# Editing a minibinder against a cyanobacterial DUF952 domain-containing protein

The target was a DUF952 domain-containing protein from Cyanophyceae.

Target sequence: MALIFHIAERSQWQAAEADGVYQHPSLQTEGFIHCSTAEQVVWVANSFFRGQQGLVLLGIDSEQLGETLRYDEVEGVGAFPHVYGPIACDAVVQVLQFEPDADGTFALPSEVLSFEF

Starting binder: MSFVEIIRIIFRLIRLYRAARSRRARRRYRREIERYLALLKREHPDQMGSEQARWARFYAEAAFKR

Predicted structure:
Amino acid sequence: MALIFHIAERSQWQAAEADGVYQHPSLQTEGFIHCSTAEQVVWVANSFFRGQQGLVLLGIDSEQLGETLRYDEVEGVGAFPHVYGPIACDAVVQVLQFEPDADGTFALPSEVLSFEF
Amino acid sequence: MSFVEIIRIIFRLIRLYRAARSRRARRRYRREIERYLALLKREHPDQMGSEQARWARFYAEAAFKR
Repeated sequence: MALIFHIAERSQWQAAEADGVYQHPSLQTEGFIHCSTAEQVVWVANSFFRGQQGLVLLGIDSEQLGETLRYDEVEGVGAFPHVYGPIACDAVVQVLQFEPDADGTFALPSEVLSFEF
Repeated sequence: MSFVEIIRIIFRLIRLYRAARSRRARRRYRREIERYLALLKREHPDQMGSEQARWARFYAEAAFKR
């Protein structure tokens, strides 16, 4: 099982659970949902979510996403998993609390570290 | 223009910039991206810290390095 990760607002995840499918506004603006490899999560969190409360980290089984999953190259940074459609909640296999430390920065949850290796 | 519309246009322009085959076309698309980033800041300053605005700036900067 190869996991990719998505940082979500807790309220949006809760609404998705009721619907059976997770959608994100980026589908309308960018055409895809921004995801991360385990190695990219902390960098993304600290670059785009610093200090933000009320988040969860979704662990997604990438093998369930099929053709919607693409790894798009971002110059100078690397390839990021982009999901070009809604994510079925059944594909989400982890939902982890994801809150910043007192200085506003994030650390990788231990559950992610122990799973991958 | 709405926040969503501006973000959508910026990402479309980034794709055009990356696909451009000449320096002239790339300079034009870069100028347009910069114009829409400025428009976003002018019309939606309270949303410049949002995830979507941060991604737009990041992807634009990454594209310009190419």

All structures and binding outcomes here were computed, and none was measured.

## Round 1: F11I

In the F11I variant, predicted recognition of the target was far better. Binder position 11, on helix 1, lay against target E30 both before and after, so the smaller, branched isoleucine may simply have fitted better than the ring.

Elsewhere, binder R18 gained a salt bridge to target E75. Binder Y59 gained a hydrogen bond to target E30 while leaving F32 and H34, and binder W55 lost touch with target V44. This became the working design.

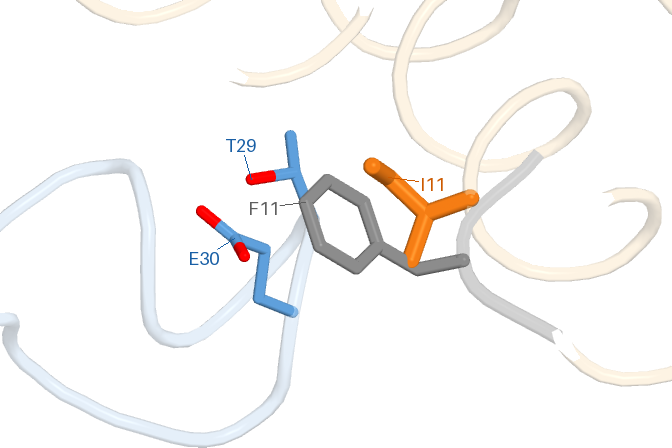
F11I beside target T29 and E30, with the old side chain in gray, the new one in orange and target residues in blue. Each close-up shows one of several predicted models, with close polar atoms joined by dashes; the text goes by what most predictions agree on, which may be fewer bonds.

## Round 2: R8L/Y59H

If I had to sum up the prediction for R8L/Y59H, it'd be much worse. Binder R8 had rested on target T29, while Y59, on helix 3, had hydrogen-bonded to target E30 and H34. The shorter histidine may not have reached those partners, but the variant could not be placed reliably, and neither edit could be blamed individually.

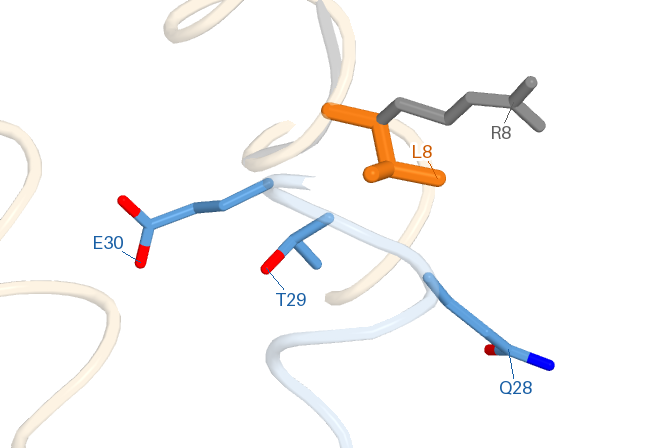
R8L, overlaid on the earlier design's pose, near target Q28, T29 and E30.

## Round 3: R8E/R54V

R8E/R54V led to a large loss of predicted affinity. Binder R8 had contacted target T29, and R54, on helix 3, had lain against target F48. Valine lacks arginine's reach and polar tip, but with two edits and no trustworthy binding geometry, the cause remained open.

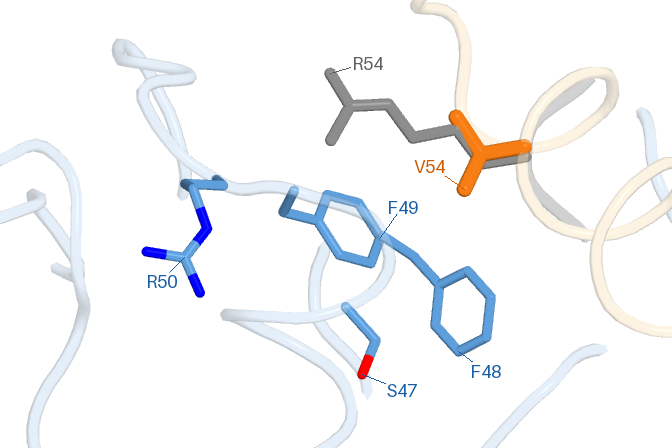
R54V, overlaid on the earlier design's pose, near target S47, F48, F49 and R50.

## Round 4: E51I/A62Y

Judged against the working design, E51I/A62Y conferred greatly diminished predicted binding. On helix 3, binder E51 had hydrogen-bonded to target H24 and leaned on F49, while A62 had only grazed target E75. No dependable complex emerged. Isoleucine cannot make that hydrogen bond, and tyrosine adds considerable bulk, so either could have been responsible.

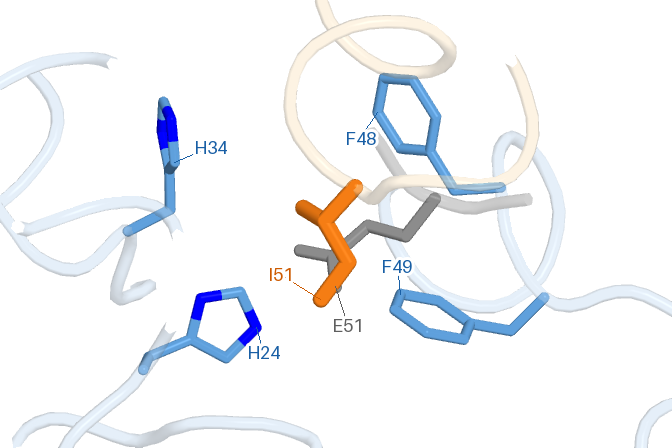
E51I near target H24, H34, F48 and F49.

## Round 5: R54K

With R54K, modelled recognition of the target was far poorer. Lysine kept both the positive charge and the contact with target F48. However, binder Y59 lost its hydrogen bond and packing with target E30, touching H34 and V74 instead, and binder V4 picked up target T29. Arginine's flat end may suit an aromatic neighbor better than lysine's tip, and charge alone was evidently insufficient.

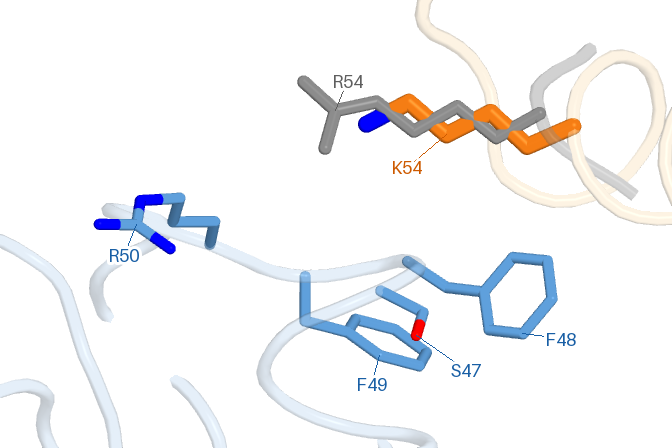
R54K near target S47, F48, F49 and R50.

## Round 6: A62V

In a word, the prediction for A62V was better. Where binder A62 had just brushed target E75, valine made fuller contact, plausibly because its extra methyl groups filled a small gap. Binder V4 also gained contact with target T29, while binder F58 lost target V74. A62V joined F11I in the working design.

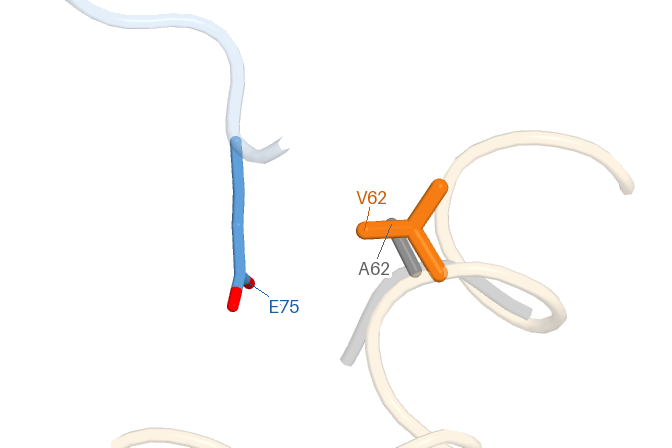
A62V beside target E75.

## Round 7: Q52L/R54H

Q52L/R54H brought a steep drop in predicted affinity. Binder Q52, on helix 3, had skimmed target H24 and P25, and R54 had rested against target F48. The variant's position on the target was too uncertain to read new contacts or separate the two edits.

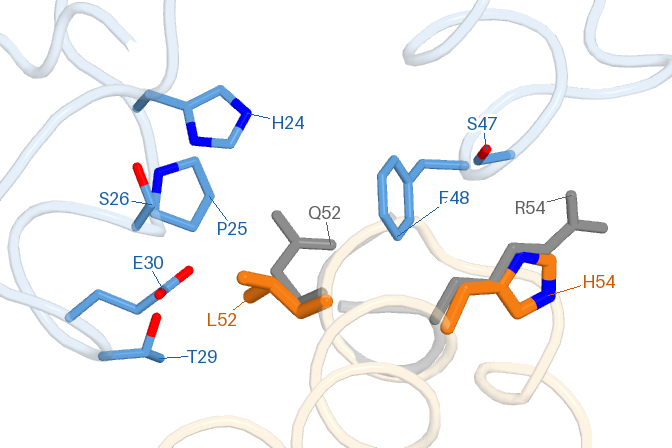
Q52L/R54H, overlaid on the earlier design's pose, near target H24, P25, E30, S47 and F48.

## Round 8: R8E/G49N

Compared with the working design, R8E/G49N conferred improved predicted binding. Binder R8 had hydrogen-bonded to the backbone of target Q28. Glutamate also bonded to Q28 and kept the contact with T29, while binder V4 shifted from target T29 to Q28. Binder position 49, in a loop, had no consistent target contact as either residue.

The credit could not be divided, and both edits entered the working design. R8E was evidently tolerable here, which cast suspicion on R54V in round 3.

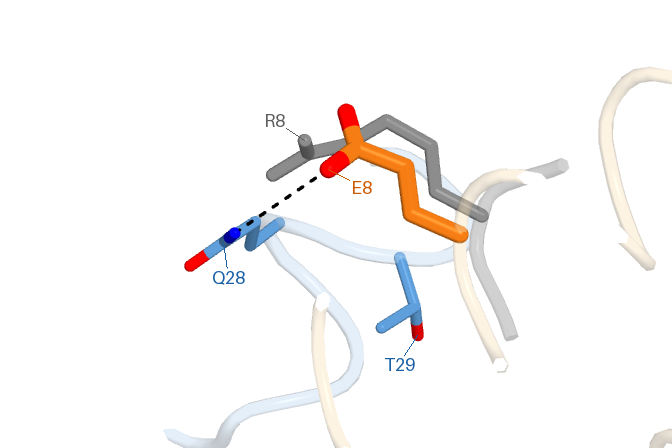
R8E beside target Q28 and T29.

## Round 9: R54N

In the R54N variant, predicted recognition was essentially intact. Asparagine stayed against target F48 and added a hydrogen bond to its backbone, while binder Y59 gained one to target H34. Position 54 therefore did not seem to need a positive charge. Arginine and asparagine share a flat, hydrogen-bonding end that lysine lacks, which may explain the pattern. The working design kept R54.

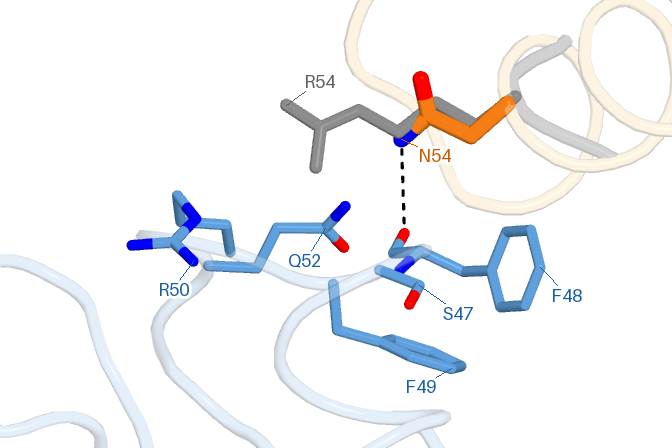
R54N near target S47, F48, F49, R50 and Q52.

## Round 10: A53V

My one-word summary of the A53V prediction would be neutral. Although on helix 3, binder position 53 made no lasting target contact as alanine or valine, so the extra bulk probably had nothing to meet. Binder F58 regained target V74 without evident benefit, and the edit was not kept.

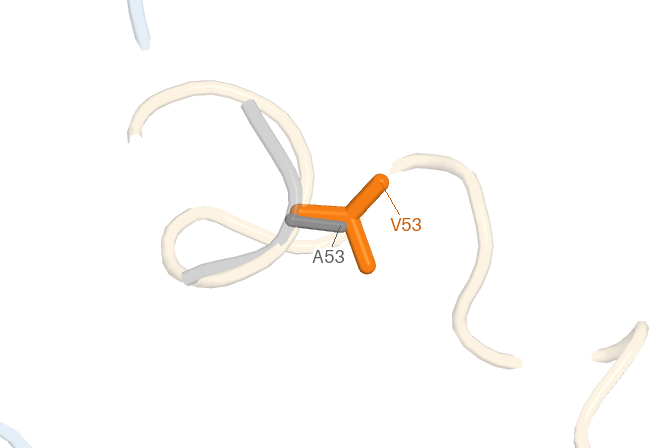
A53V, with no target residue close enough to be drawn.

## Round 11: E8R/Y59K

E8R/Y59K produced a large loss of computed affinity. Binder R8 bonded to the backbone of target Q28 and still touched T29, but binder V4 lost Q28. At binder position 59, tyrosine's hydrogen bond and packing with target E30 gave way to a lysine salt bridge with E30 and a hydrogen bond to H34. Those attractive-looking contacts were not enough to make the pair competitive.

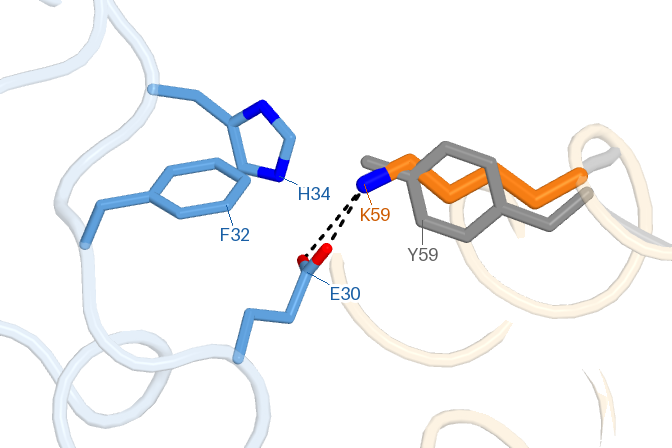
Y59K near target E30, F32 and H34.

## Round 12: E8R/Q52E

Against the working design, E8R/Q52E conferred sharply diminished predicted binding. Binder R8 again bonded to the backbone of target Q28, this time without the T29 contact, and binder V4 again lost Q28. Binder E52 sat against target P25, which glutamine had only brushed. E8R was common to this round and the previous one, making it a suspect without isolating it.

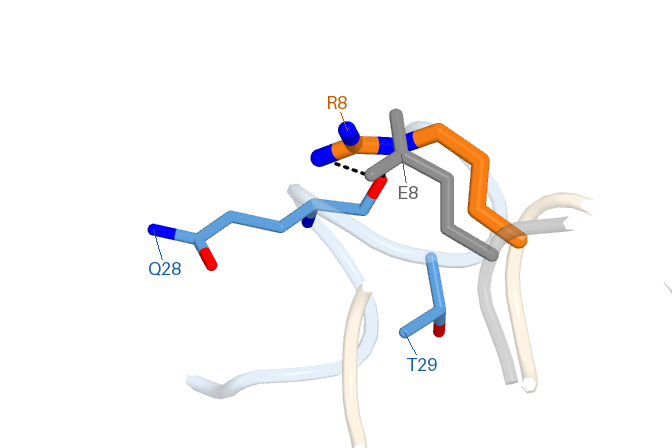
E8R beside target Q28 and T29.

## Round 13: V4N/E8S

With V4N/E8S, modelled recognition was about unchanged. On helix 1, binder N4 touched target T29 where valine had touched Q28. Binder S8 only grazed those two residues, giving up glutamate's hydrogen bond. Unless the edits offset each other, that bond was dispensable, and any benefit at position 8 may have come from removing arginine. Neither edit was kept.

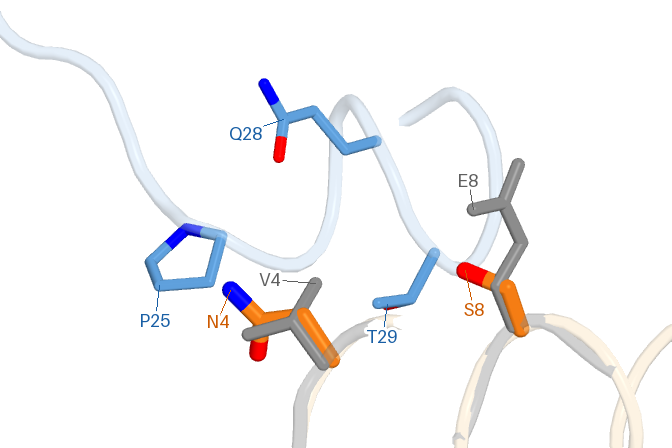
V4N/E8S near target P25, Q28 and T29.

## Round 14: Y59K

In a word, Y59K alone was predicted to be worse. Binder K59 again formed a salt bridge to target E30 and a hydrogen bond to H34, replacing tyrosine's hydrogen bond and packing with E30. The ring's broad surface may have been worth more than a charge pair, which is costly to strip of water. The loss was milder than in round 11, suggesting that E8R had added to it there.

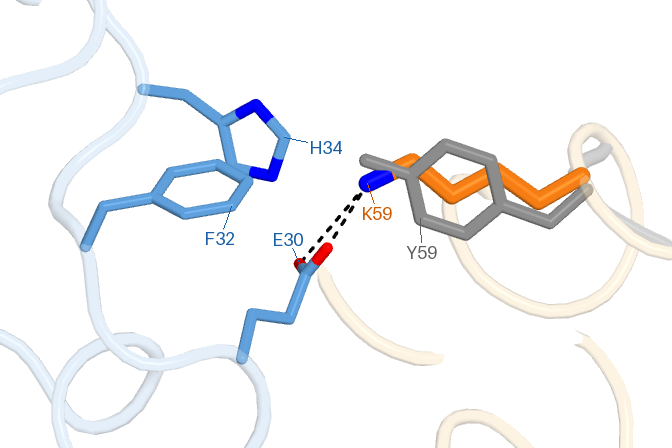
Y59K near target E30, F32 and H34.

## Round 15: Q52E

Q52E alone gave a loss of predicted affinity. Both side chains only skimmed target H24 and P25, so the contacts did not explain it. An added negative charge beside binder E51, facing an acidic target, was one possible cause. The larger loss in round 12 again implicated E8R.

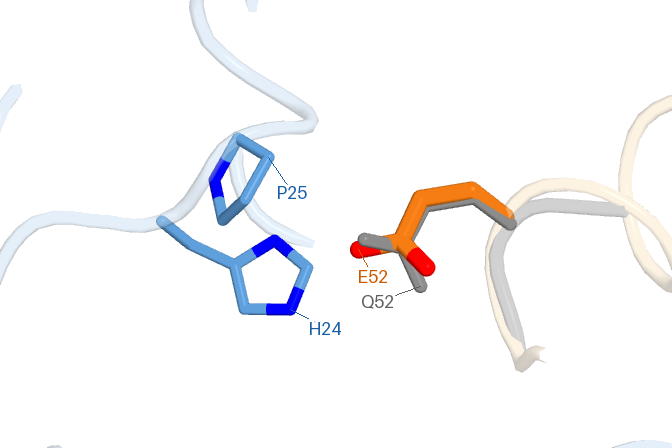
Q52E near target H24 and P25.

## Round 16: R18K

Judged against the working design, R18K conferred no real change in predicted binding. Either side chain at this helix 1 position formed a salt bridge with target E75, so a long, positively charged residue seemed sufficient. R18 stayed.

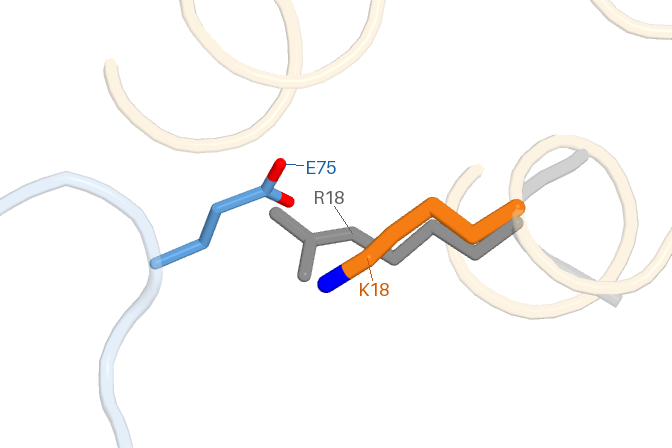
R18K beside target E75.

## Round 17: I7M

In the I7M variant, predicted recognition was far poorer. Binder position 7, on helix 1, lay against target T29 with either residue, so the contacts offered no clear explanation. The longer, more flexible methionine may have fitted less snugly than branched isoleucine.

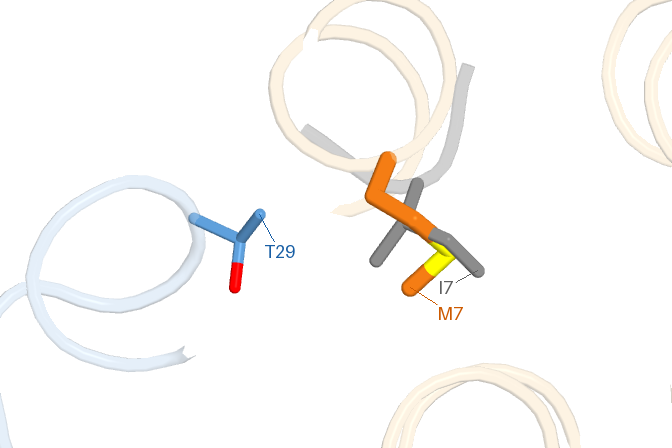
I7M beside target T29.

## The final design and what the target wants

The best design was the one from round 8, carrying R8E/F11I/G49N/A62V. It had a confidently modelled interface and far better predicted binding than the start.

Final binder: MSFVEIIEIIIRLIRLYRAARSRRARRRYRREIERYLALLKREHPDQMNSEQARWARFYAEVAFKR

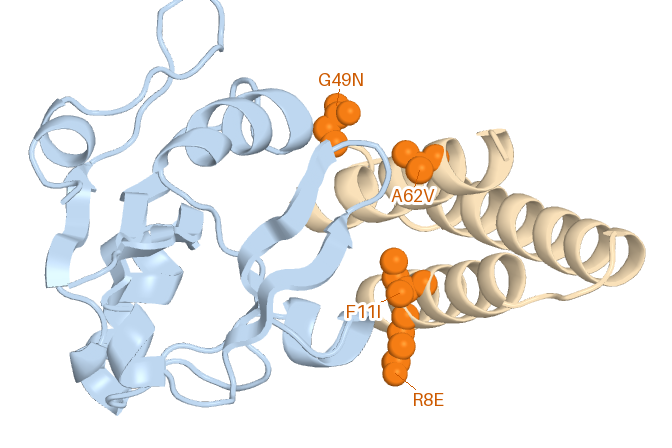
The final complex, with the target in pale blue, the binder in pale orange and side chains that differ from the start as orange spheres.

Along target Q28, T29 and E30, the predictions favored compact, branched side chains on binder helix 1: isoleucine over methionine at 7 and over phenylalanine at 11. Position 8 took glutamate, or serine alongside N4, while arginine looked less favorable. Binder R15 hydrogen-bonded to the backbone of target E30 but was never varied.

On helix 3, binder W55 covered target H34 and F48, and binder F58 met target W43, F48 and V77. Neither was edited, so their importance was inferred from contacts alone. Binder E51 bonded to target H24 and was replaced only in a pair. The predictions favored arginine or asparagine at 54 against target F48, tyrosine at 59 against target E30, and glutamine over glutamate at 52.

Around target E75, they favored valine at binder position 62 and accepted either arginine or lysine at 18, with the unedited binder R66 supplying another salt bridge.

The single edits to avoid, by these predictions, were I7M, Q52E, R54K and Y59K. Matching the old side chain's charge or greasiness was no guarantee of keeping predicted affinity, and neither was adding a salt bridge.